Designing a minibinder against a Deinococcus phospholipase D-like domain-containing protein

The target was a phospholipase D-like domain-containing protein from Deinococcus, with the sequence MRRLAALLLALTGSAHAAPYDDLLLALERAQRRILIFAPSLSDVVLAEAIRRARLDPNRTVQVRVLSVPFYTYQPKSVMLSLALAGVPVYEAQVPSTEGVVVVDDQGWRGDALGRRTHTPLRPMSPGEINRFLGWFRGRLSGANVLTQVEAFERLRKVTP

The starting design was a 63-residue minibinder: MKRERRVPVSENDPSSKEFSKLIKEAYKDPKEKEVVEKVGKEAGIRIEVEDGKVVKIYFVIVD

Backbone model:
Amino acid sequence: MRRLAALLLALTGSAHAAPYDDLLLALERAQRRILIFAPSLSDVVLAEAIRRARLDPNRTVQVRVLSVPFYTYQPKSVMLSLALAGVPVYEAQVPSTEGVVVVDDQGWRGDALGRRTHTPLRPMSPGEINRFLGWFRGRLSGANVLTQVEAFERLRKVTP
Amino acid sequence: MKRERRVPVSENDPSSKEFSKLIKEAYKDPKEKEVVEKVGKEAGIRIEVEDGKVVKIYFVIVD
């Protein structure tokens, strides 16, 4: 009886408290902005949620991605797919290893954010978000940007 | 079951117009056409052709 009851509770809603699932829900509801720093971006679930938000004709969401140059990390279809969808992807040399995502007025950070699905995340305070926004904006200045045209050209070169 | 949706490439902003122009110009060369079709399939882009000419370009989203 106790094992069956625990199984039923797990099936009915235990996962909705996870911070990663909160991030995914925020992405689906985003109205104003999605700002992402990820040293590498290989999490296909996260990337597709971002792509859906950018392409949703019923939303006008400013989406920007900051990452480390692709030549240090193997280029992945996820990053090029985002750029092809019109997401500006910025490349800059940065020392941080922890990923950050800000969606509207919420933020999350985590060591594997951007790399792995369902990775542990920590919600950010408003002060942490404000500091990230200042840092993020400063890194965009002078960064190399991967436009739709440039993403198409890179994908042409790596597609067999 | 997953559901596909198609979202037309915007005709209203300069970046989207430039991207669409790139695809349309590539379709004039048979070798470039093959490359564009392969890249588009990999990147979730669908290209509709009528009478040998590109008429619509869509992003494909899977929910």

All structures and binding effects described here were computed rather than measured.

Against the starting design, the L22Y/V62I variant won on predicted affinity. In the binder's first helix, L22 had touched only target F152. Tyrosine also reached V149 and E153 and hydrogen-bonded to E153 and R156, so a ring with a polar tip seemed to suit this partly charged surface. Position 62, in the third strand, stayed marginal. With both mutations, this variant became the current lead.

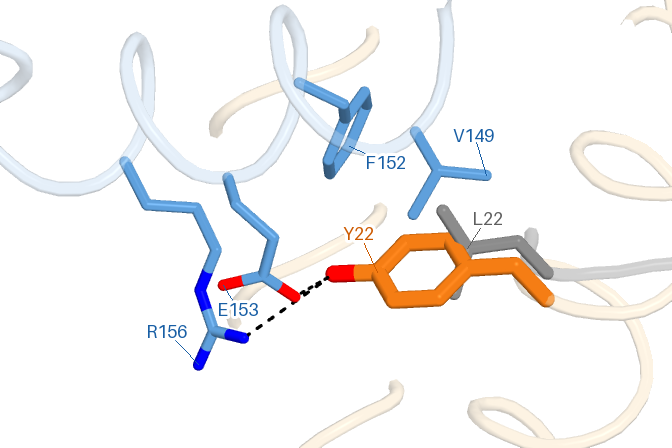
L22Y beside target V149, F152, E153 and R156, with the old side chain gray, the new one orange and target residues blue. These views use one predicted model apiece and draw its polar contacts as dashes; the text follows the consensus of the predictions, so the two can differ.

The computed verdict on I45V/F59H was beneficial, and both mutations were kept. In the second strand, valine preserved isoleucine's contact with target L84. In the third, histidine retained phenylalanine's contacts with target L55 and A85 but gave up L84. These contacts did not explain the gain.

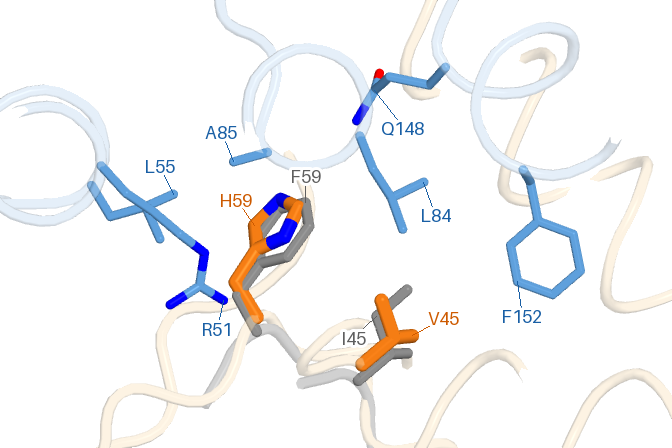
F59H and I45V near target L55, L84 and A85.

The F19Y/E32N/G40K variant was predicted to be a severely impaired binder, with no reliable placement on the target. Binder F19 had nestled among target L84, Q148, V149 and F152, a largely nonpolar site where an added hydroxyl might fit poorly. In the second helix, E32N removed the charge that paired with target R156, and G40K added bulk near F152. Any of the three could have contributed.

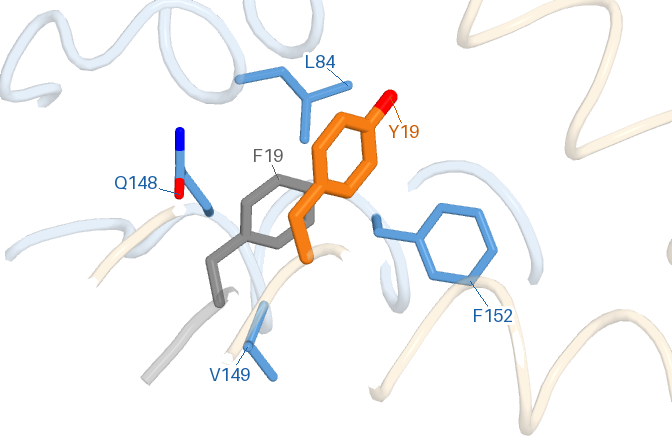
F19Y among target L84, Q148, V149 and F152.

V9F/S16N is worth a look because it impaired predicted binding. Loop residue 9, previously without a steady contact, now grazed target Q148, while asparagine kept serine's hydrogen bonds to that residue. Elsewhere, binder D13 gained a salt bridge to target R54 and binder V45 lost target L84. The cause of the decline was unclear.

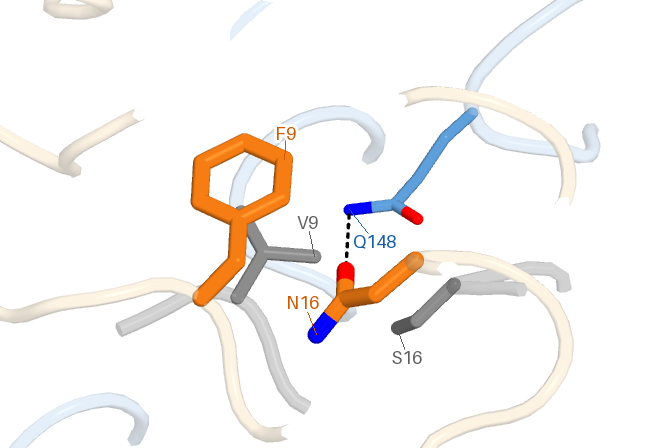
S16N and V9F beside target Q148.

Predicted affinity following V39T/H59T turned out much lower. Binder V39, in the second helix, had lain against target F152, L155, R156 and T159. Threonine lost T159 and put a hydroxyl in nonpolar surroundings. T59 no longer reached target L55, and the backbone hydrogen bond from binder G44 to target R51 disappeared. Both halves of the interface appeared to loosen.

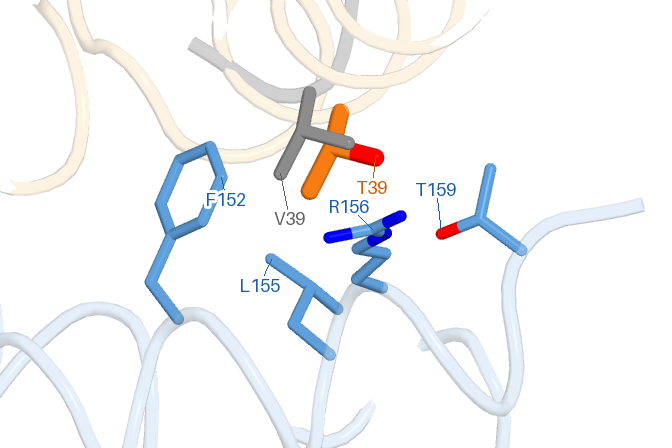
V39T against target F152, L155, R156 and T159.

Swapping in E18V/F19R/V39A left a far weaker predicted binder with no dependable bound structure. Binder E18 had rested against target V149, while F19 and V39 both contacted F152. A charge at 19 and a shorter side chain at 39 probably undermined this hydrophobic core.

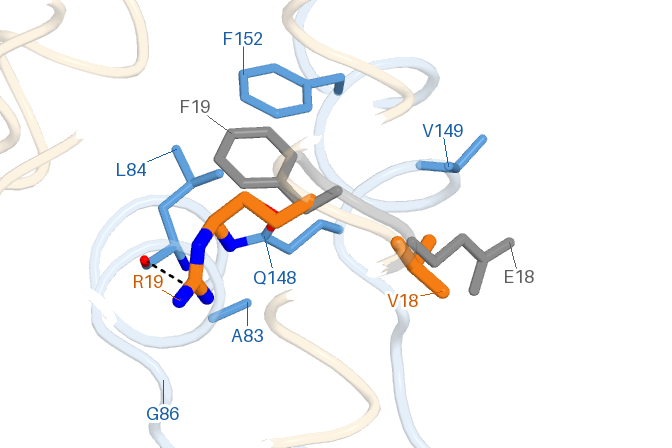
F19R and E18V near target L84, Q148, V149 and F152.

Against the current lead, the S20A/Y22L/H59L variant lost heavily on predicted affinity and could not be placed with confidence. Binder S20 had made no steady contact. Y22L removed the hydroxyl that bonded to target E153, and H59L replaced the ring beside target L55 and A85. The starting design had tolerated L22, so that reversion seemed an incomplete explanation.

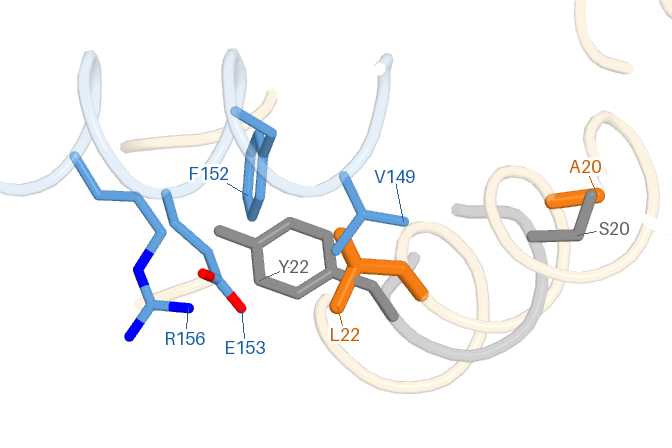
Y22L and S20A with target V149, F152, E153 and R156.

The computed verdict on S15L/H59E was strongly detrimental, and the binder shifted on the target. In the first helix, S15 had hydrogen-bonded to target Q148, which leucine merely brushed. E59 left the L55/A85 patch and lay near target E48, where like charges would be expected to repel. Binder S16 and G44 also lost hydrogen bonds.

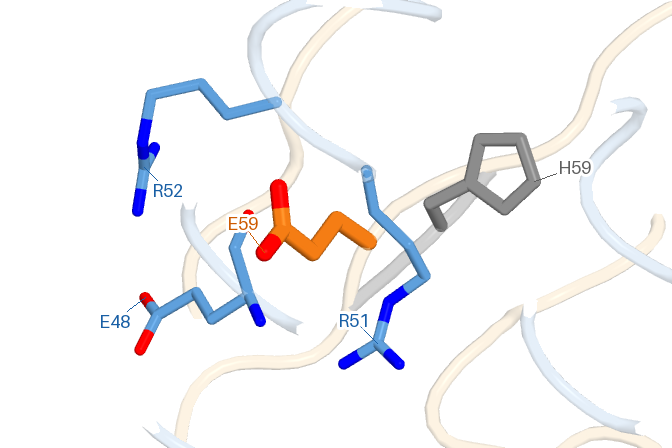
H59E near target E48, R51 and R52, with the old binder laid onto the new pose.

The K38P/I61K variant was modelled as a greatly impaired binder without a credible docking position. Binder K38 had touched target T159 and bonded to the backbone of P160, and proline could have distorted the second helix. In the third strand, I61 had lain against target R52 and L55, so lysine would bring positive charge toward an arginine.

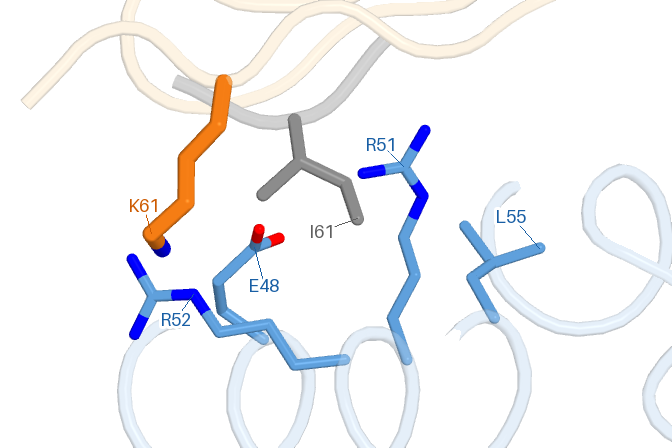
I61K near target R51, R52 and L55, with the variant laid onto the earlier design's pose.

E32Q/K38R/A43P merits a look because it sharply reduced predicted binding, leaving the complex uncertain. Glutamine could not sustain the salt bridge to target R156, although arginine preserved the charge near T159 and P160. Binder A43 had lightly touched target R51, L84 and L155, and proline there may have disturbed the end of the second helix.

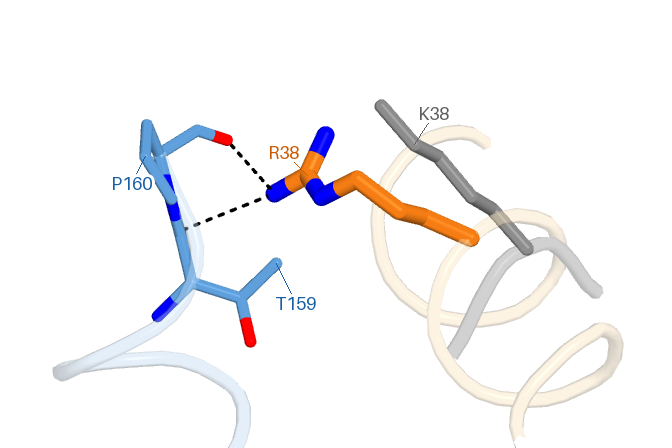
K38R beside target T159 and P160.

Predicted affinity following E32Y/E42H/I61Y proved far lower, again without a trustworthy complex. The charge pairing with target R156 was removed, and a bulky ring replaced the isoleucine against target R52 and L55. Binder E42 had only skimmed target T159, making the other two mutations likelier causes.

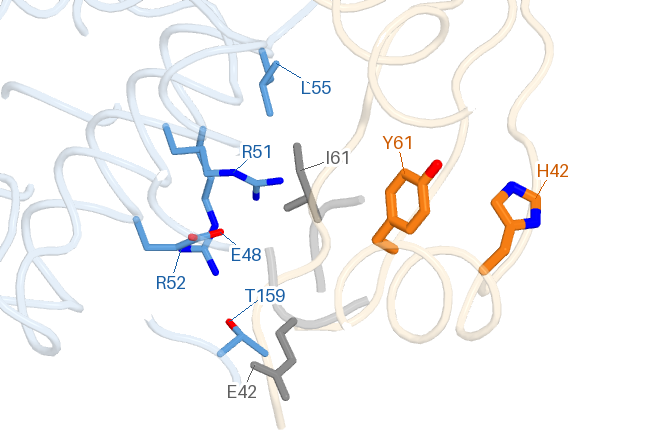
I61Y and E42H near target R52, L55 and T159, with the variant laid onto the earlier design's pose.

Swapping in Y22L/I62E gave a weaker predicted binder. Leucine kept only target F152, giving up V149 and E153, and E62 lost isoleucine's faint contact with target R52. The backbone hydrogen bonds from binder G44 and V60 to target R51 also vanished, so the decline may have arisen at either site.

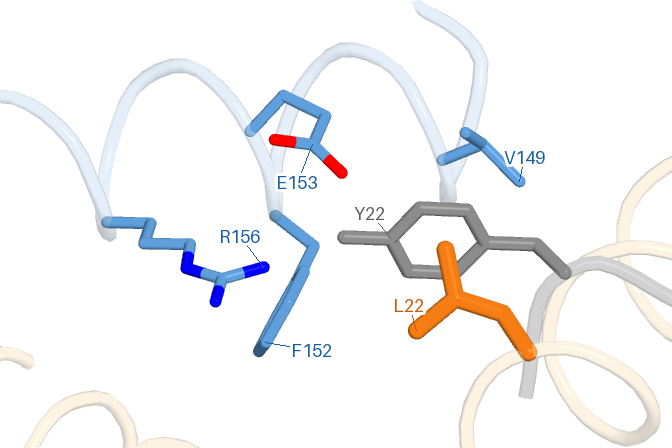
Y22L beside target V149, F152, E153 and R156.

Against the current lead, the F19Y/I23W/H59N variant lost badly on predicted affinity, and no convincing complex emerged. Binder F19 and I23, one helical turn apart, both touched target F152, so enlarging them together may have crowded it. Asparagine also offered less surface than histidine to target L55 and A85.

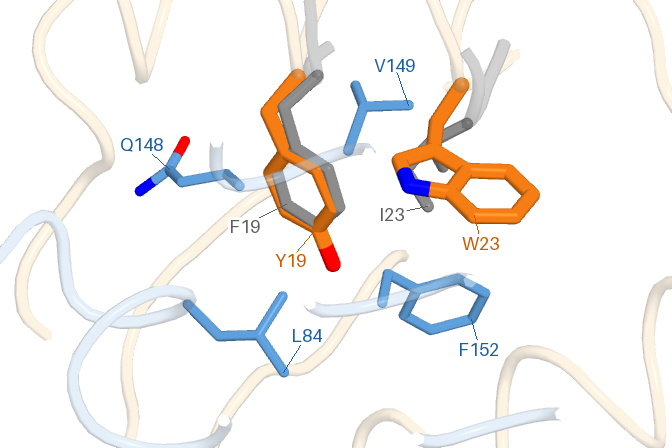
F19Y and I23W around target L84, Q148, V149 and F152.

The computed verdict on S16Q/E42N/I62Q was detrimental. Q16 kept its backbone hydrogen bond to target Q148 but lost the side-chain bond, perhaps because it was too long, and binder F19 lost target V149. Positions 42 and 62 remained peripheral. The salt bridge from binder D13 to target R54 reappeared, again without an overall benefit.

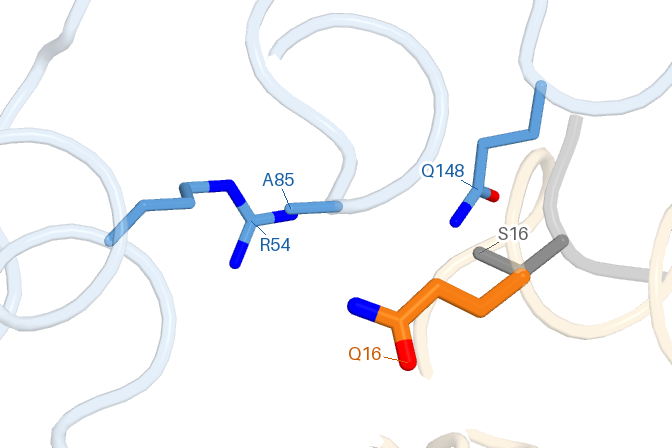
S16Q near target R54, A85 and Q148.

The E32Q/V39N variant was predicted to be a substantially impaired binder. Q32 exchanged the salt bridge to target R156 for a hydrogen bond. N39 bonded to the backbone of target L155 but lost valine's contacts with F152, R156 and T159. The new hydrogen bonds apparently could not replace charge pairing and hydrophobic packing.

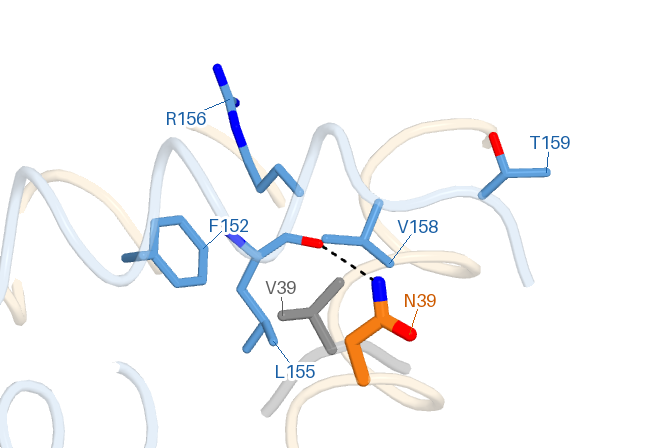
V39N beside target F152, L155, R156 and T159.

V35T/E37L/A43L is worth a look because it improved predicted binding. All three mutations lay in the second helix. Where alanine had made only glancing contacts, L43 packed against target L80, S81, L84 and L155. Position 35 moved its contact from target R156 to T159, and 37 stayed off the interface. Filling the hydrophobic hollow was the likeliest benefit, though it was not tested alone. All three were carried forward.

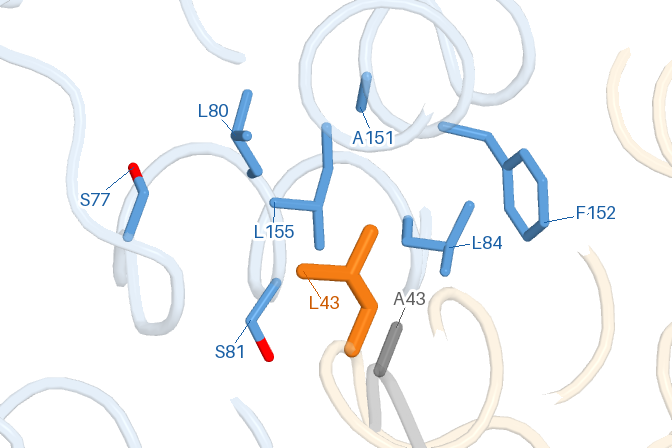
A43L among target L80, S81, L84 and L155.

Predicted affinity following Y22F/I62V/D63N turned out much lower. Phenylalanine kept tyrosine's packing against target V149, F152 and E153 but lost the hydrogen bonds to E153 and R156. The two terminal positions had only grazed target R52. This pointed to the tyrosine hydroxyl, although losing the negative charge of D63 might also have mattered.

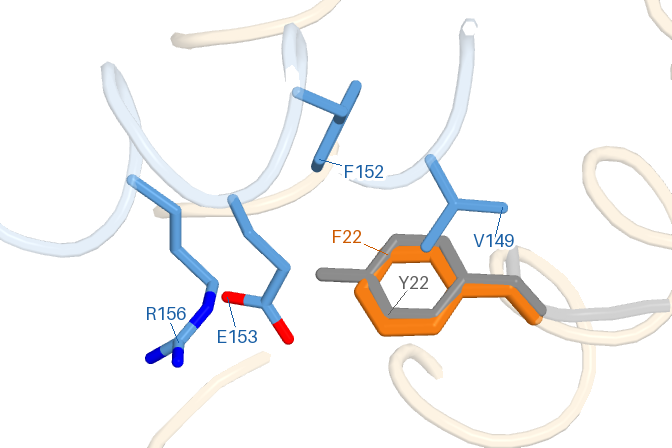
Y22F beside target V149, F152, E153 and R156.

Swapping in V9F/S15D/A26L produced a stronger predicted binder, and all three mutations were kept. F9 now rested against target Q148. D15 replaced serine's hydrogen bond to Q148 with one to its backbone and also touched T147. In the first helix, L26 reached target R156, which alanine had not, while binder Y22 lost its bond to that arginine. V9F had earlier appeared in a weaker variant, so the gain could have come from its companions or from the combination.

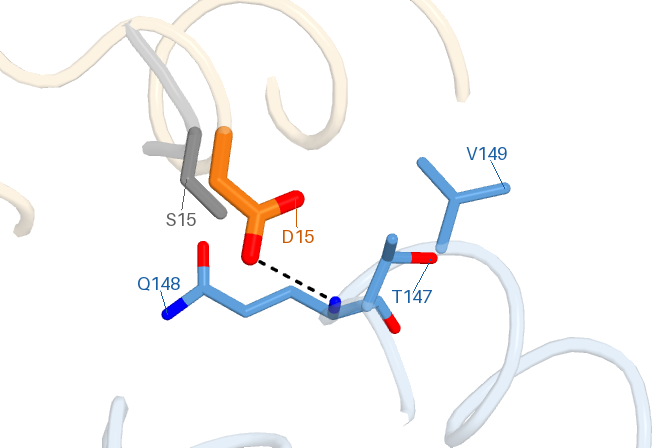
S15D beside target T147, Q148 and V149.

This last variant was the best overall, with a confidently modelled interface and predicted binding far better than that of the starting design. Its sequence was MKRERRVPFSENDPDSKEFSKYIKELYKDPKEKETVLKVGKELGVRIEVEDGKVVKIYHVIID

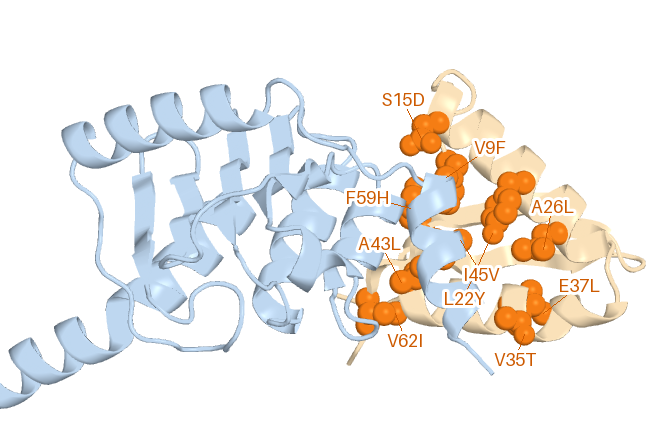
The final complex, with the target pale blue, the binder pale orange and side chains that differ from the start as orange spheres.

The predictions favored a hydrophobic core over target L84, F152 and L155, supplied by binder F19, I23, V39 and L43, with V45 alongside. Around it, they favored tyrosine at binder position 22 to bond with target E153, glutamate at 32 to pair with target R156, and short polar residues at 15 and 16 to engage target Q148. On the other flank, binder H59 and I61 covered target L55, while the backbones of G44 and V60 bonded to target R51.

The predictions disfavored variants with polar or charged replacements at binder positions 19 and 39, loss of the hydroxyl at 22 or the charge at 32, proline in the second helix, or like charges near target E48 and R52. Because every variant combined mutations, these preferences remained inferences about individual positions.